# Fitting a minibinder to a ketosteroid isomerase-related protein

How can a small helical binder cover greasy side chains while accommodating the charges around them? This site on a ketosteroid isomerase-related protein from Prauserella marina poses that problem: its helices and loops mix methionines and phenylalanines with aspartates and arginines.

Target sequence: MGTETDNLALARRALSHLDTKFSRRESNILQPLFDSFSEDAVFWVPCEPNTPRYGEPARGKQQIIDLFMSDPDFFEGVDIERPVEFIGDGDRIVATFALRYTIRRTGASYRGKEVALIMDFKDGQIVRMTEIQDMSAWSQAYPADAGMLAN

Starting binder, 93 residues: SEAVRRLVEEAVRGVGREAGFWALHRAIGALARESSAEVMDELIEALERAAERERNPRLRERLELLVDFAERMYDYLHGPSGREPSWLRRRRR

A model of the two together, with the target as the first chain:
Amino acid sequence: MGTETDNLALARRALSHLDTKFSRRESNILQPLFDSFSEDAVFWVPCEPNTPRYGEPARGKQQIIDLFMSDPDFFEGVDIERPVEFIGDGDRIVATFALRYTIRRTGASYRGKEVALIMDFKDGQIVRMTEIQDMSAWSQAYPADAGMLAN
Amino acid sequence: SEAVRRLVEEAVRGVGREAGFWALHRAIGALARESSAEVMDELIEALERAAERERNPRLRERLELLVDFAERMYDYLHGPSGREPSWLRRRRR
């Protein structure tokens, strides 16, 4: 009872960094998110398996942390465009929001990027997080066979 | 340290490929967790020197991003280094 009742509160804490304007370069605002994952958690962004960076899920808390810590190398100006909404059903909480950001490689800016984060809880920890979003902007900027940066 | 030297050599050789660039983030994360703050300082300095020597501006930018990532991992795992962040120094030039 208390664990399932608390999952919405845990999700709000885990995603509290979305309420700030701080760059993801400041790792301490992500600590509540990192603390929420179980050791065997999986983070997955559904996309084609050959998609650079996201084609394979991040497996385990360590890989998830490293993935999020790497975000500033690929995106800048990441910010939400509307308040995060939470939809709860005991062991599964969904957060929805819209992002704006610039992809560093291309300099292209995007807005109105709708995201759903599906969080599956067990024993008060996130064991799986699935990020649903349109991946076409990423795949266009980082094609599977982009090759080496020439000389 | 030998681990640092090999990682920097791999970075210089592989940072131009997308799979290589991502693999280097994983390697830096692993090294940060397995080594001391002193070893991470050595890594950061060696990556900075490699970026300074790189003449291709796109490859240099990627090496600079790896420096920045290593500094973020340092701060997360070992606490603030006391050094001015490399990205701030670059911004002033």

Nothing here is measured in a laboratory; both structures and outcomes come from computer prediction. Each trial makes substitutions in the current lead, the best binder so far.

## Trial 1

Q: Does alanine in place of Tyr76 leave the target bound more firmly than the starting design does?

A: Yes, more firmly in the prediction, and the substitution is kept. Tyrosine, on binder helix 4, touches the target's Ser27, Phe34 and Ile65 and hydrogen-bonds to its Gln31. Alanine only grazes target Met69, but binder Glu61 gains a salt bridge to target Arg104. Removing the ring may let the helix settle better.

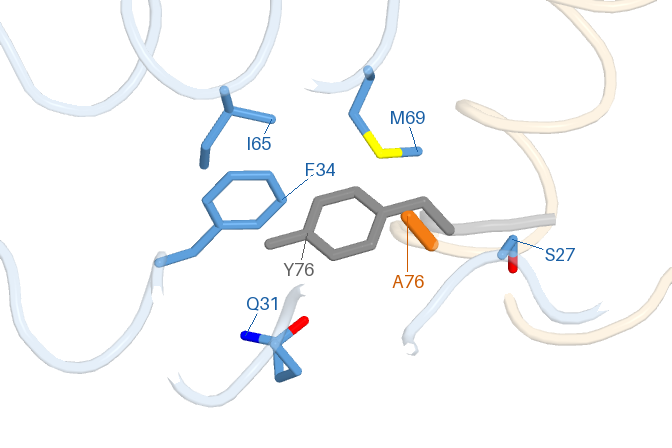
Alanine (orange) in place of Tyr76 (gray), with target Gln31, Phe34 and Ile65 (blue). These views use one predicted model apiece and draw its polar contacts as dashes; only those that persist from model to model count as bonds in the text.

## Trial 2

Q: In the model, do asparagine in place of Glu61 and tyrosine in place of Phe69 tighten or loosen the complex?

A: They loosen it greatly. Asparagine forfeits the salt bridge to target Arg104, while tyrosine still rests against target Met69 and Ser70. Either the lost charge or the added hydroxyl could be responsible.

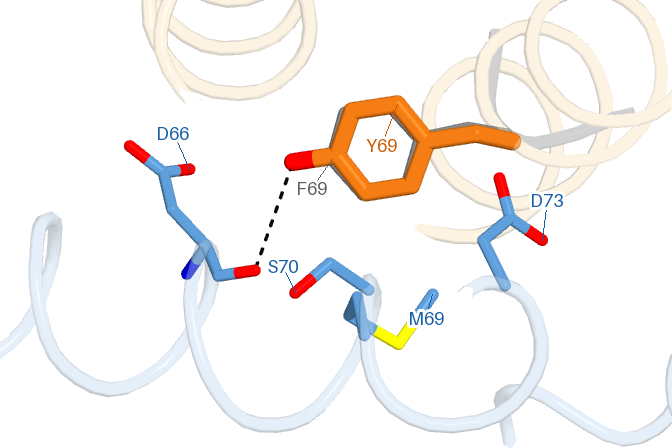
Tyrosine in place of Phe69, with target Met69 and Ser70.

## Trial 3

Q: How do serine in place of Gly16, leucine in place of Phe69 and lysine in place of Arg72 affect the bound state?

A: The predicted bound state is strongly destabilised, with no reliable placement of the binder. In the current lead, loop residue Gly16 shares a backbone hydrogen bond with target Leu149, Phe69 covers target Met69, and Arg72 pairs with target Asp73. Any of these could matter.

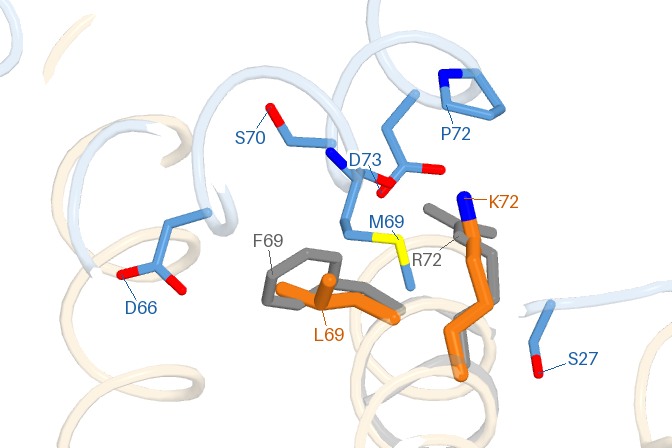
Lysine in place of Arg72 and leucine in place of Phe69, overlaid on the earlier pose, with target Met69 and Asp73.

## Trial 4

Q: With glutamine in place of Glu18 and tyrosine in place of Arg58, is the target held more firmly?

A: No, less firmly, the model predicts. Glutamine still touches target Tyr142 but, being neutral, loses the salt bridge to target Arg105. Binder positions 16, 58 and 62 also lose contact with target Leu149.

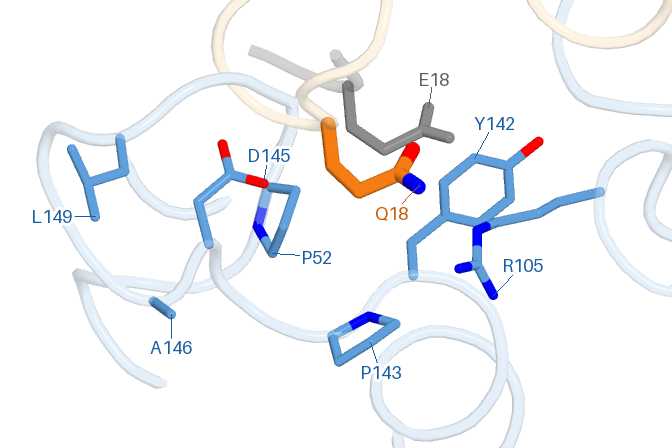
Glutamine in place of Glu18, with target Arg105 and Tyr142.

## Trial 5

Q: Do arginine in place of Gly29, alanine in place of Arg33 and threonine in place of Glu61 tighten or loosen the modelled complex?

A: They loosen it sharply, leaving its geometry uncertain. The charges that paired with target Asp66 and Arg104 are removed, and a long side chain at binder position 29 may crowd the interface.

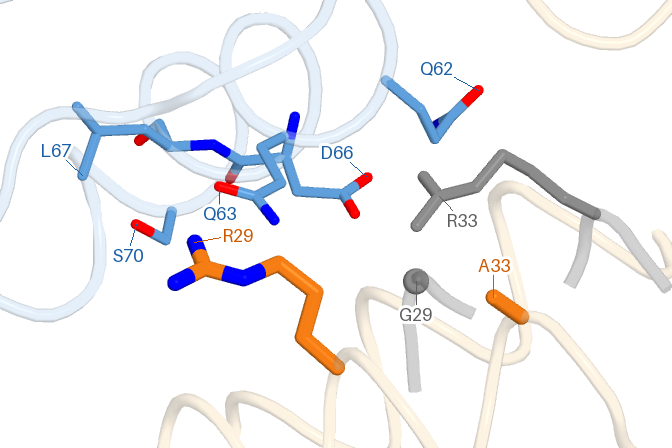
Arginine in place of Gly29 and alanine in place of Arg33, with target Gln62 and Asp66.

## Trial 6

Q: How would you characterise the impact of leucine in place of Phe21?

A: The computed bound state is destabilised. Phenylalanine, on binder helix 2, spans target Asp73 and Phe74, whereas leucine reaches only the latter. Binder Trp22 also loses touch with target Phe74. The broad ring seems to supply coverage that a branched hydrocarbon cannot.

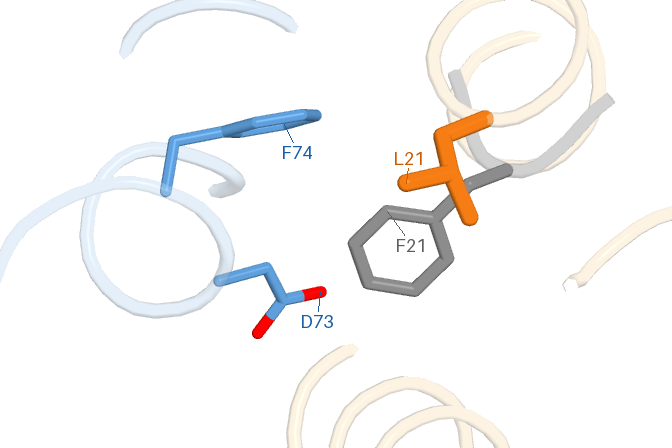
Leucine in place of Phe21, with target Asp73 and Phe74.

## Trial 7

Q: Do leucine in place of Glu18 and glutamate in place of Leu65 give a firmer hold than the current lead has?

A: No, the predicted hold is weaker. Leucine touches target Pro52 and Tyr142 but cannot pair with target Arg105. The new glutamate bridges to target Arg104, yet sits beside the negative target Asp73, which may offset that gain.

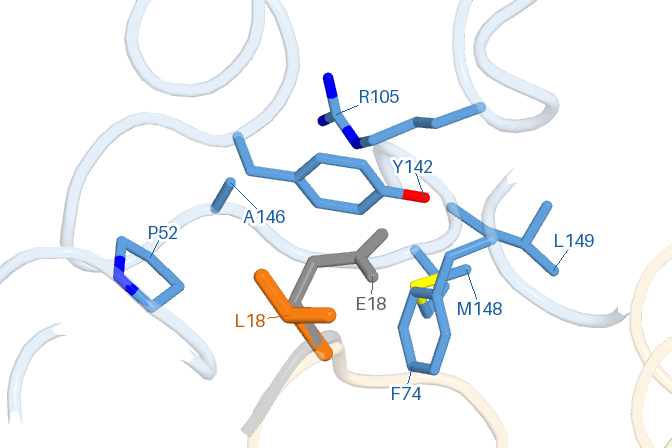
Leucine in place of Glu18, with target Pro52, Arg105 and Tyr142.

## Trial 8

Q: Does the modelled complex tighten or loosen with threonine in place of Phe21, isoleucine in place of Leu59 and phenylalanine in place of Met73?

A: It loosens greatly, and no dependable arrangement emerges. Binder Leu59 only skims target Leu149, so likelier causes are losing the ring against target Phe74 or forcing a rigid one against target Met69.

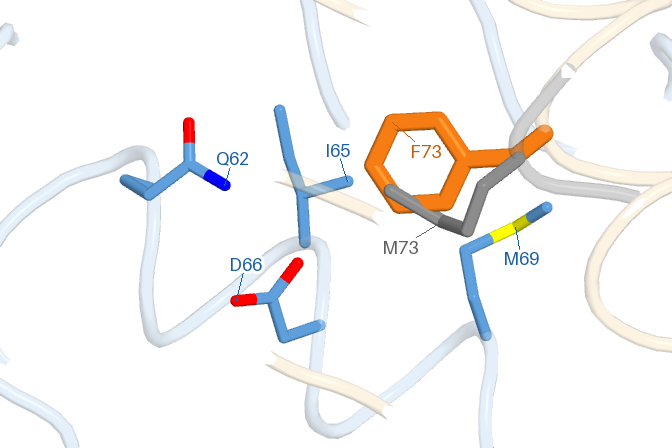
Phenylalanine in place of Met73, with target Ile65 and Met69.

## Trial 9

Q: What do glutamate in place of Trp22 and alanine in place of Gly29 do to the bound state?

A: They stabilise it in the prediction, and both join the current lead. Glutamate gives up target Leu67 but stays against target Phe74 and Arg53, whose positive charge may suit it. Alanine rests on target Asp66 and generally steadies a helix better than glycine. Either substitution could explain the gain.

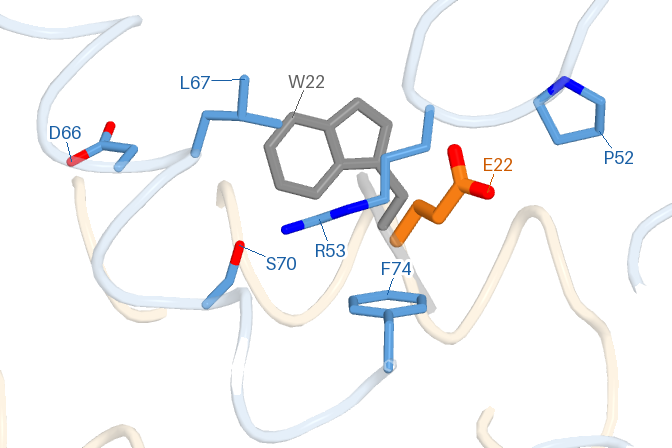
Glutamate in place of Trp22, with target Arg53, Leu67 and Phe74.

## Trial 10

Q: Is the target bound more firmly with methionine in place of Glu61, alanine in place of Leu65 and leucine in place of Met73?

A: No, far less firmly in the model, which cannot place the binder with confidence. Binder Glu61 only brushes target Arg104 at this stage. Shrinking Leu65, which lies against target Asp73 and Arg104, or reshaping the contact with target Met69 may cost more.

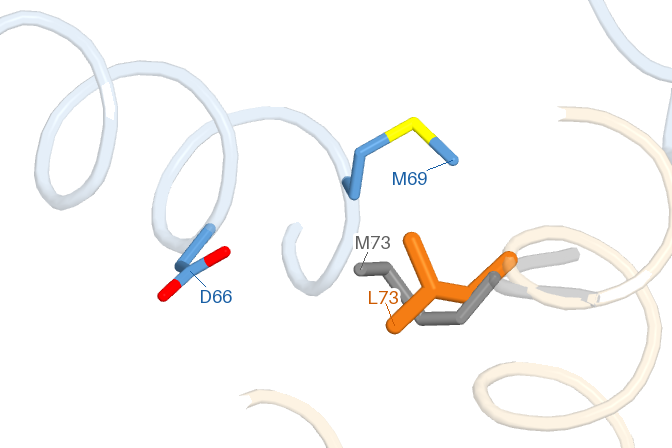
Leucine in place of Met73, overlaid on the earlier pose, with target Asp66 and Met69.

## Trial 11

Q: Do arginine in place of Phe69 and serine in place of Trp87 tighten or loosen the computed complex?

A: They loosen it severely, leaving the new contacts unknown. The binder loses its rings against target Met69 and Arg25, and a charge probably makes a poor neighbour for that methionine.

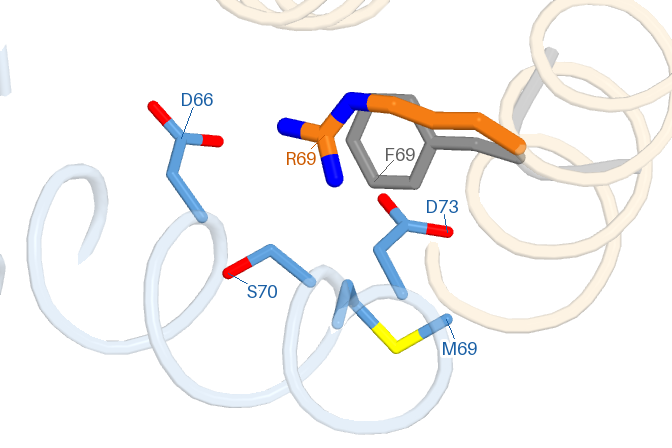
Arginine in place of Phe69, with target Met69 and Ser70.

## Trial 12

Q: How does the bound state respond to aspartate in place of Arg17, leucine in place of Ala76 and alanine in place of Arg91?

A: It is predicted to be stabilised, and all three carry forward. Binder position 17 still touches target Met148, and position 91 still makes no lasting contact. Leucine now nestles against the target's greasy Phe34 and Met69, a plausible source of the gain, though it is not tested alone.

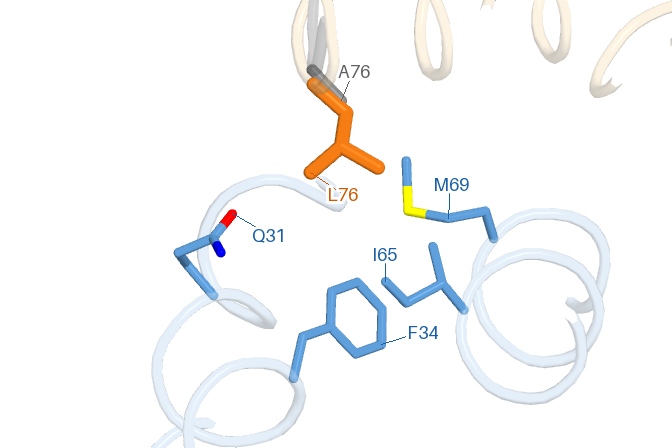
Leucine in place of Ala76, with target Phe34 and Met69.

## Trial 13

Q: Would you expect firmer binding from alanine in place of His25, methionine in place of Glu61 and valine in place of Leu76?

A: Predicted binding is far weaker, with no trustworthy structure. Alanine cannot keep histidine's hydrogen bond to target Asp73, methionine cannot form the salt bridge to target Arg104, and valine may fall short of target Phe34.

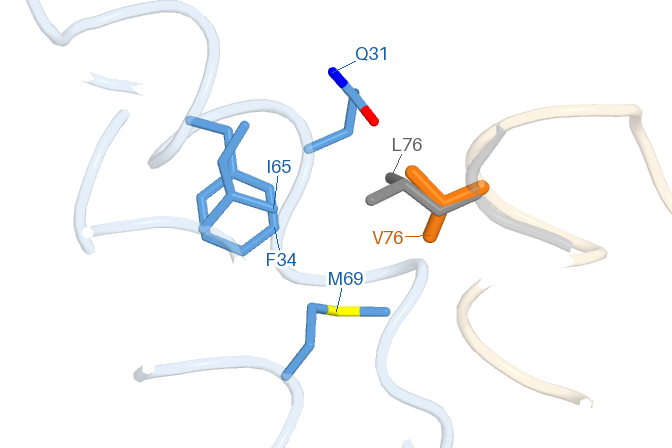
Valine in place of Leu76, overlaid on the earlier pose, with target Phe34 and Met69.

## Trial 14

Q: In the model, does serine in place of Arg33 tighten or loosen the complex?

A: It loosens it greatly. Arginine lies along target Gln62 and forms a salt bridge with target Asp66; serine scarcely reaches the glutamine. Binder Glu61 also loses its bridge to target Arg104. This lone substitution suggests that arginine's reach and charge matter here.

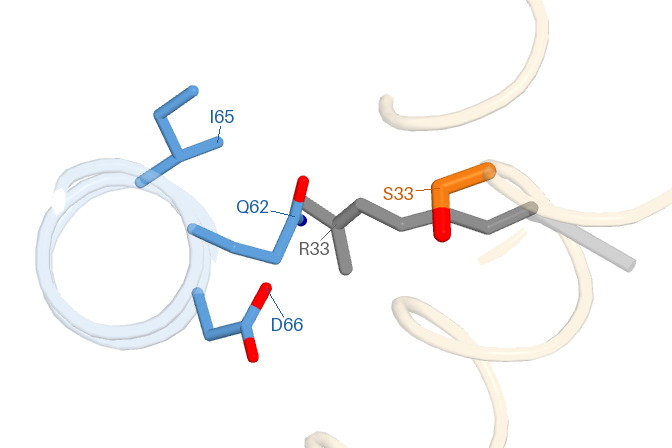
Serine in place of Arg33, with target Gln62 and Asp66.

## Trial 15

Q: What is the impact of glutamine in place of Arg58, histidine in place of Phe69 and phenylalanine in place of Leu76?

A: The modelled bound state is destabilised. The new phenylalanine additionally reaches target Ile65, and binder Glu22 gains a salt bridge to target Arg53. However, contact with target Leu149 fades, the bridge to target Arg104 disappears, and a more polar ring faces target Met69. These changes may outweigh the gains.

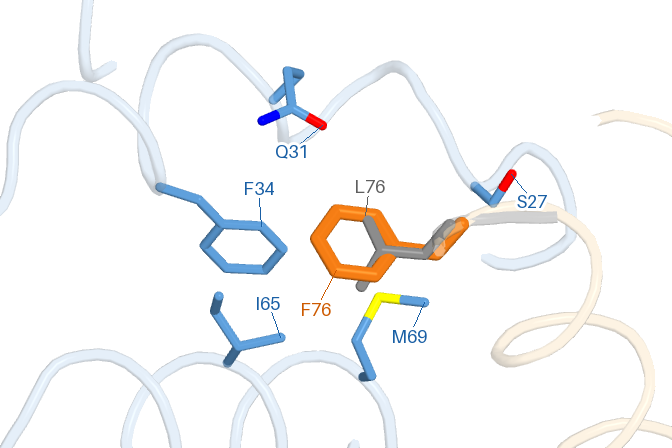
Phenylalanine in place of Leu76, with target Phe34, Ile65 and Met69.

## Trial 16

Q: Do lysine in place of Arg33 and threonine in place of Leu66 leave the target more firmly bound?

A: No, much less firmly by prediction, and the binder's position is unresolved. Lysine keeps the charge but may not reproduce arginine's pairing with target Asp66. Binder Leu66 hardly meets target Asp73, so threonine might instead disturb the binder's own fold.

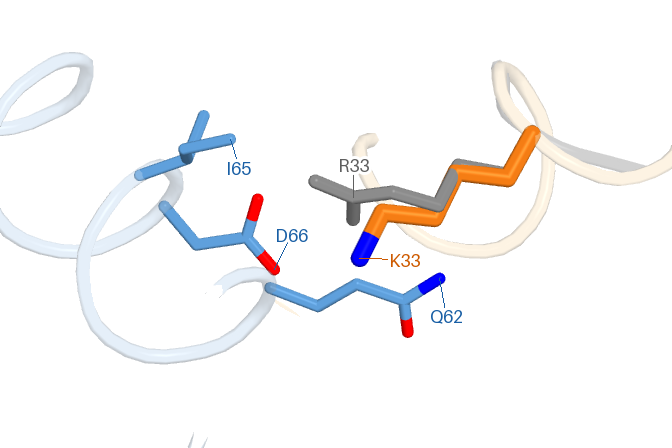
Lysine in place of Arg33, overlaid on the earlier pose, with target Gln62 and Asp66.

## Trial 17

Q: With leucine in place of His25 and serine in place of Met73, is the computed complex tighter or looser?

A: Far looser, with no convincing fit. Leucine cannot replace histidine's hydrogen bond to target Asp73, and small, polar serine probably leaves target Met69 less covered.

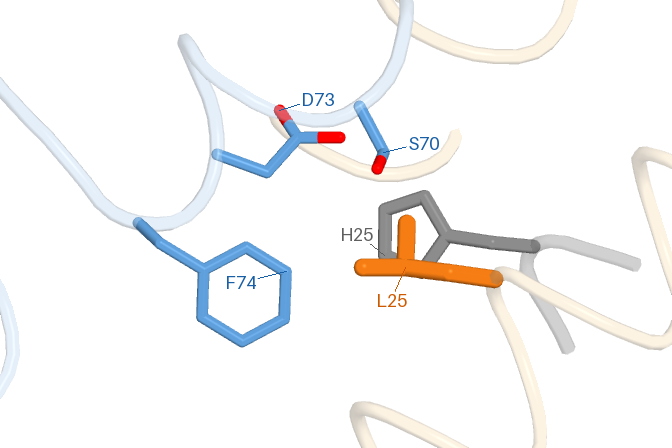
Leucine in place of His25, with target Ser70, Asp73 and Phe74.

## What this target wants

The best design comes from trial 12 and is predicted to bind far better than the start. It carries the new residues Asp17, Glu22, Ala29, Leu76 and Ala91.

Final sequence: SEAVRRLVEEAVRGVGDEAGFEALHRAIAALARESSAEVMDELIEALERAAERERNPRLRERLELLVDFAERMYDLLHGPSGREPSWLRRARR

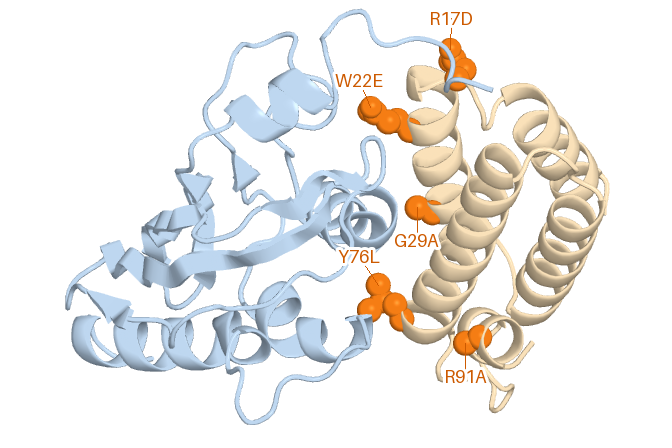
The final complex, with the target pale blue, the binder pale orange and side chains that differ from the start as orange spheres.

The predictions most clearly favor keeping two binder residues, each tested alone: a long, positive Arg33 facing target Asp66, and an aromatic Phe21 across target Asp73 and Phe74.

Combined substitutions give more tentative support to nonpolar Phe69, Met73 and Leu76 around target Met69, His25 and Arg72 bonding to target Asp73, and acidic Glu18 and Glu61 opposite target Arg105 and Arg104. They also favor the binder's Glu22 with Ala29, and retaining its Leu65.

The models advise against removing those salt bridges, putting polar side chains at binder positions 69 and 73, or assuming that bulk helps: at binder position 76, tyrosine touches more of the target than alanine yet fares worse.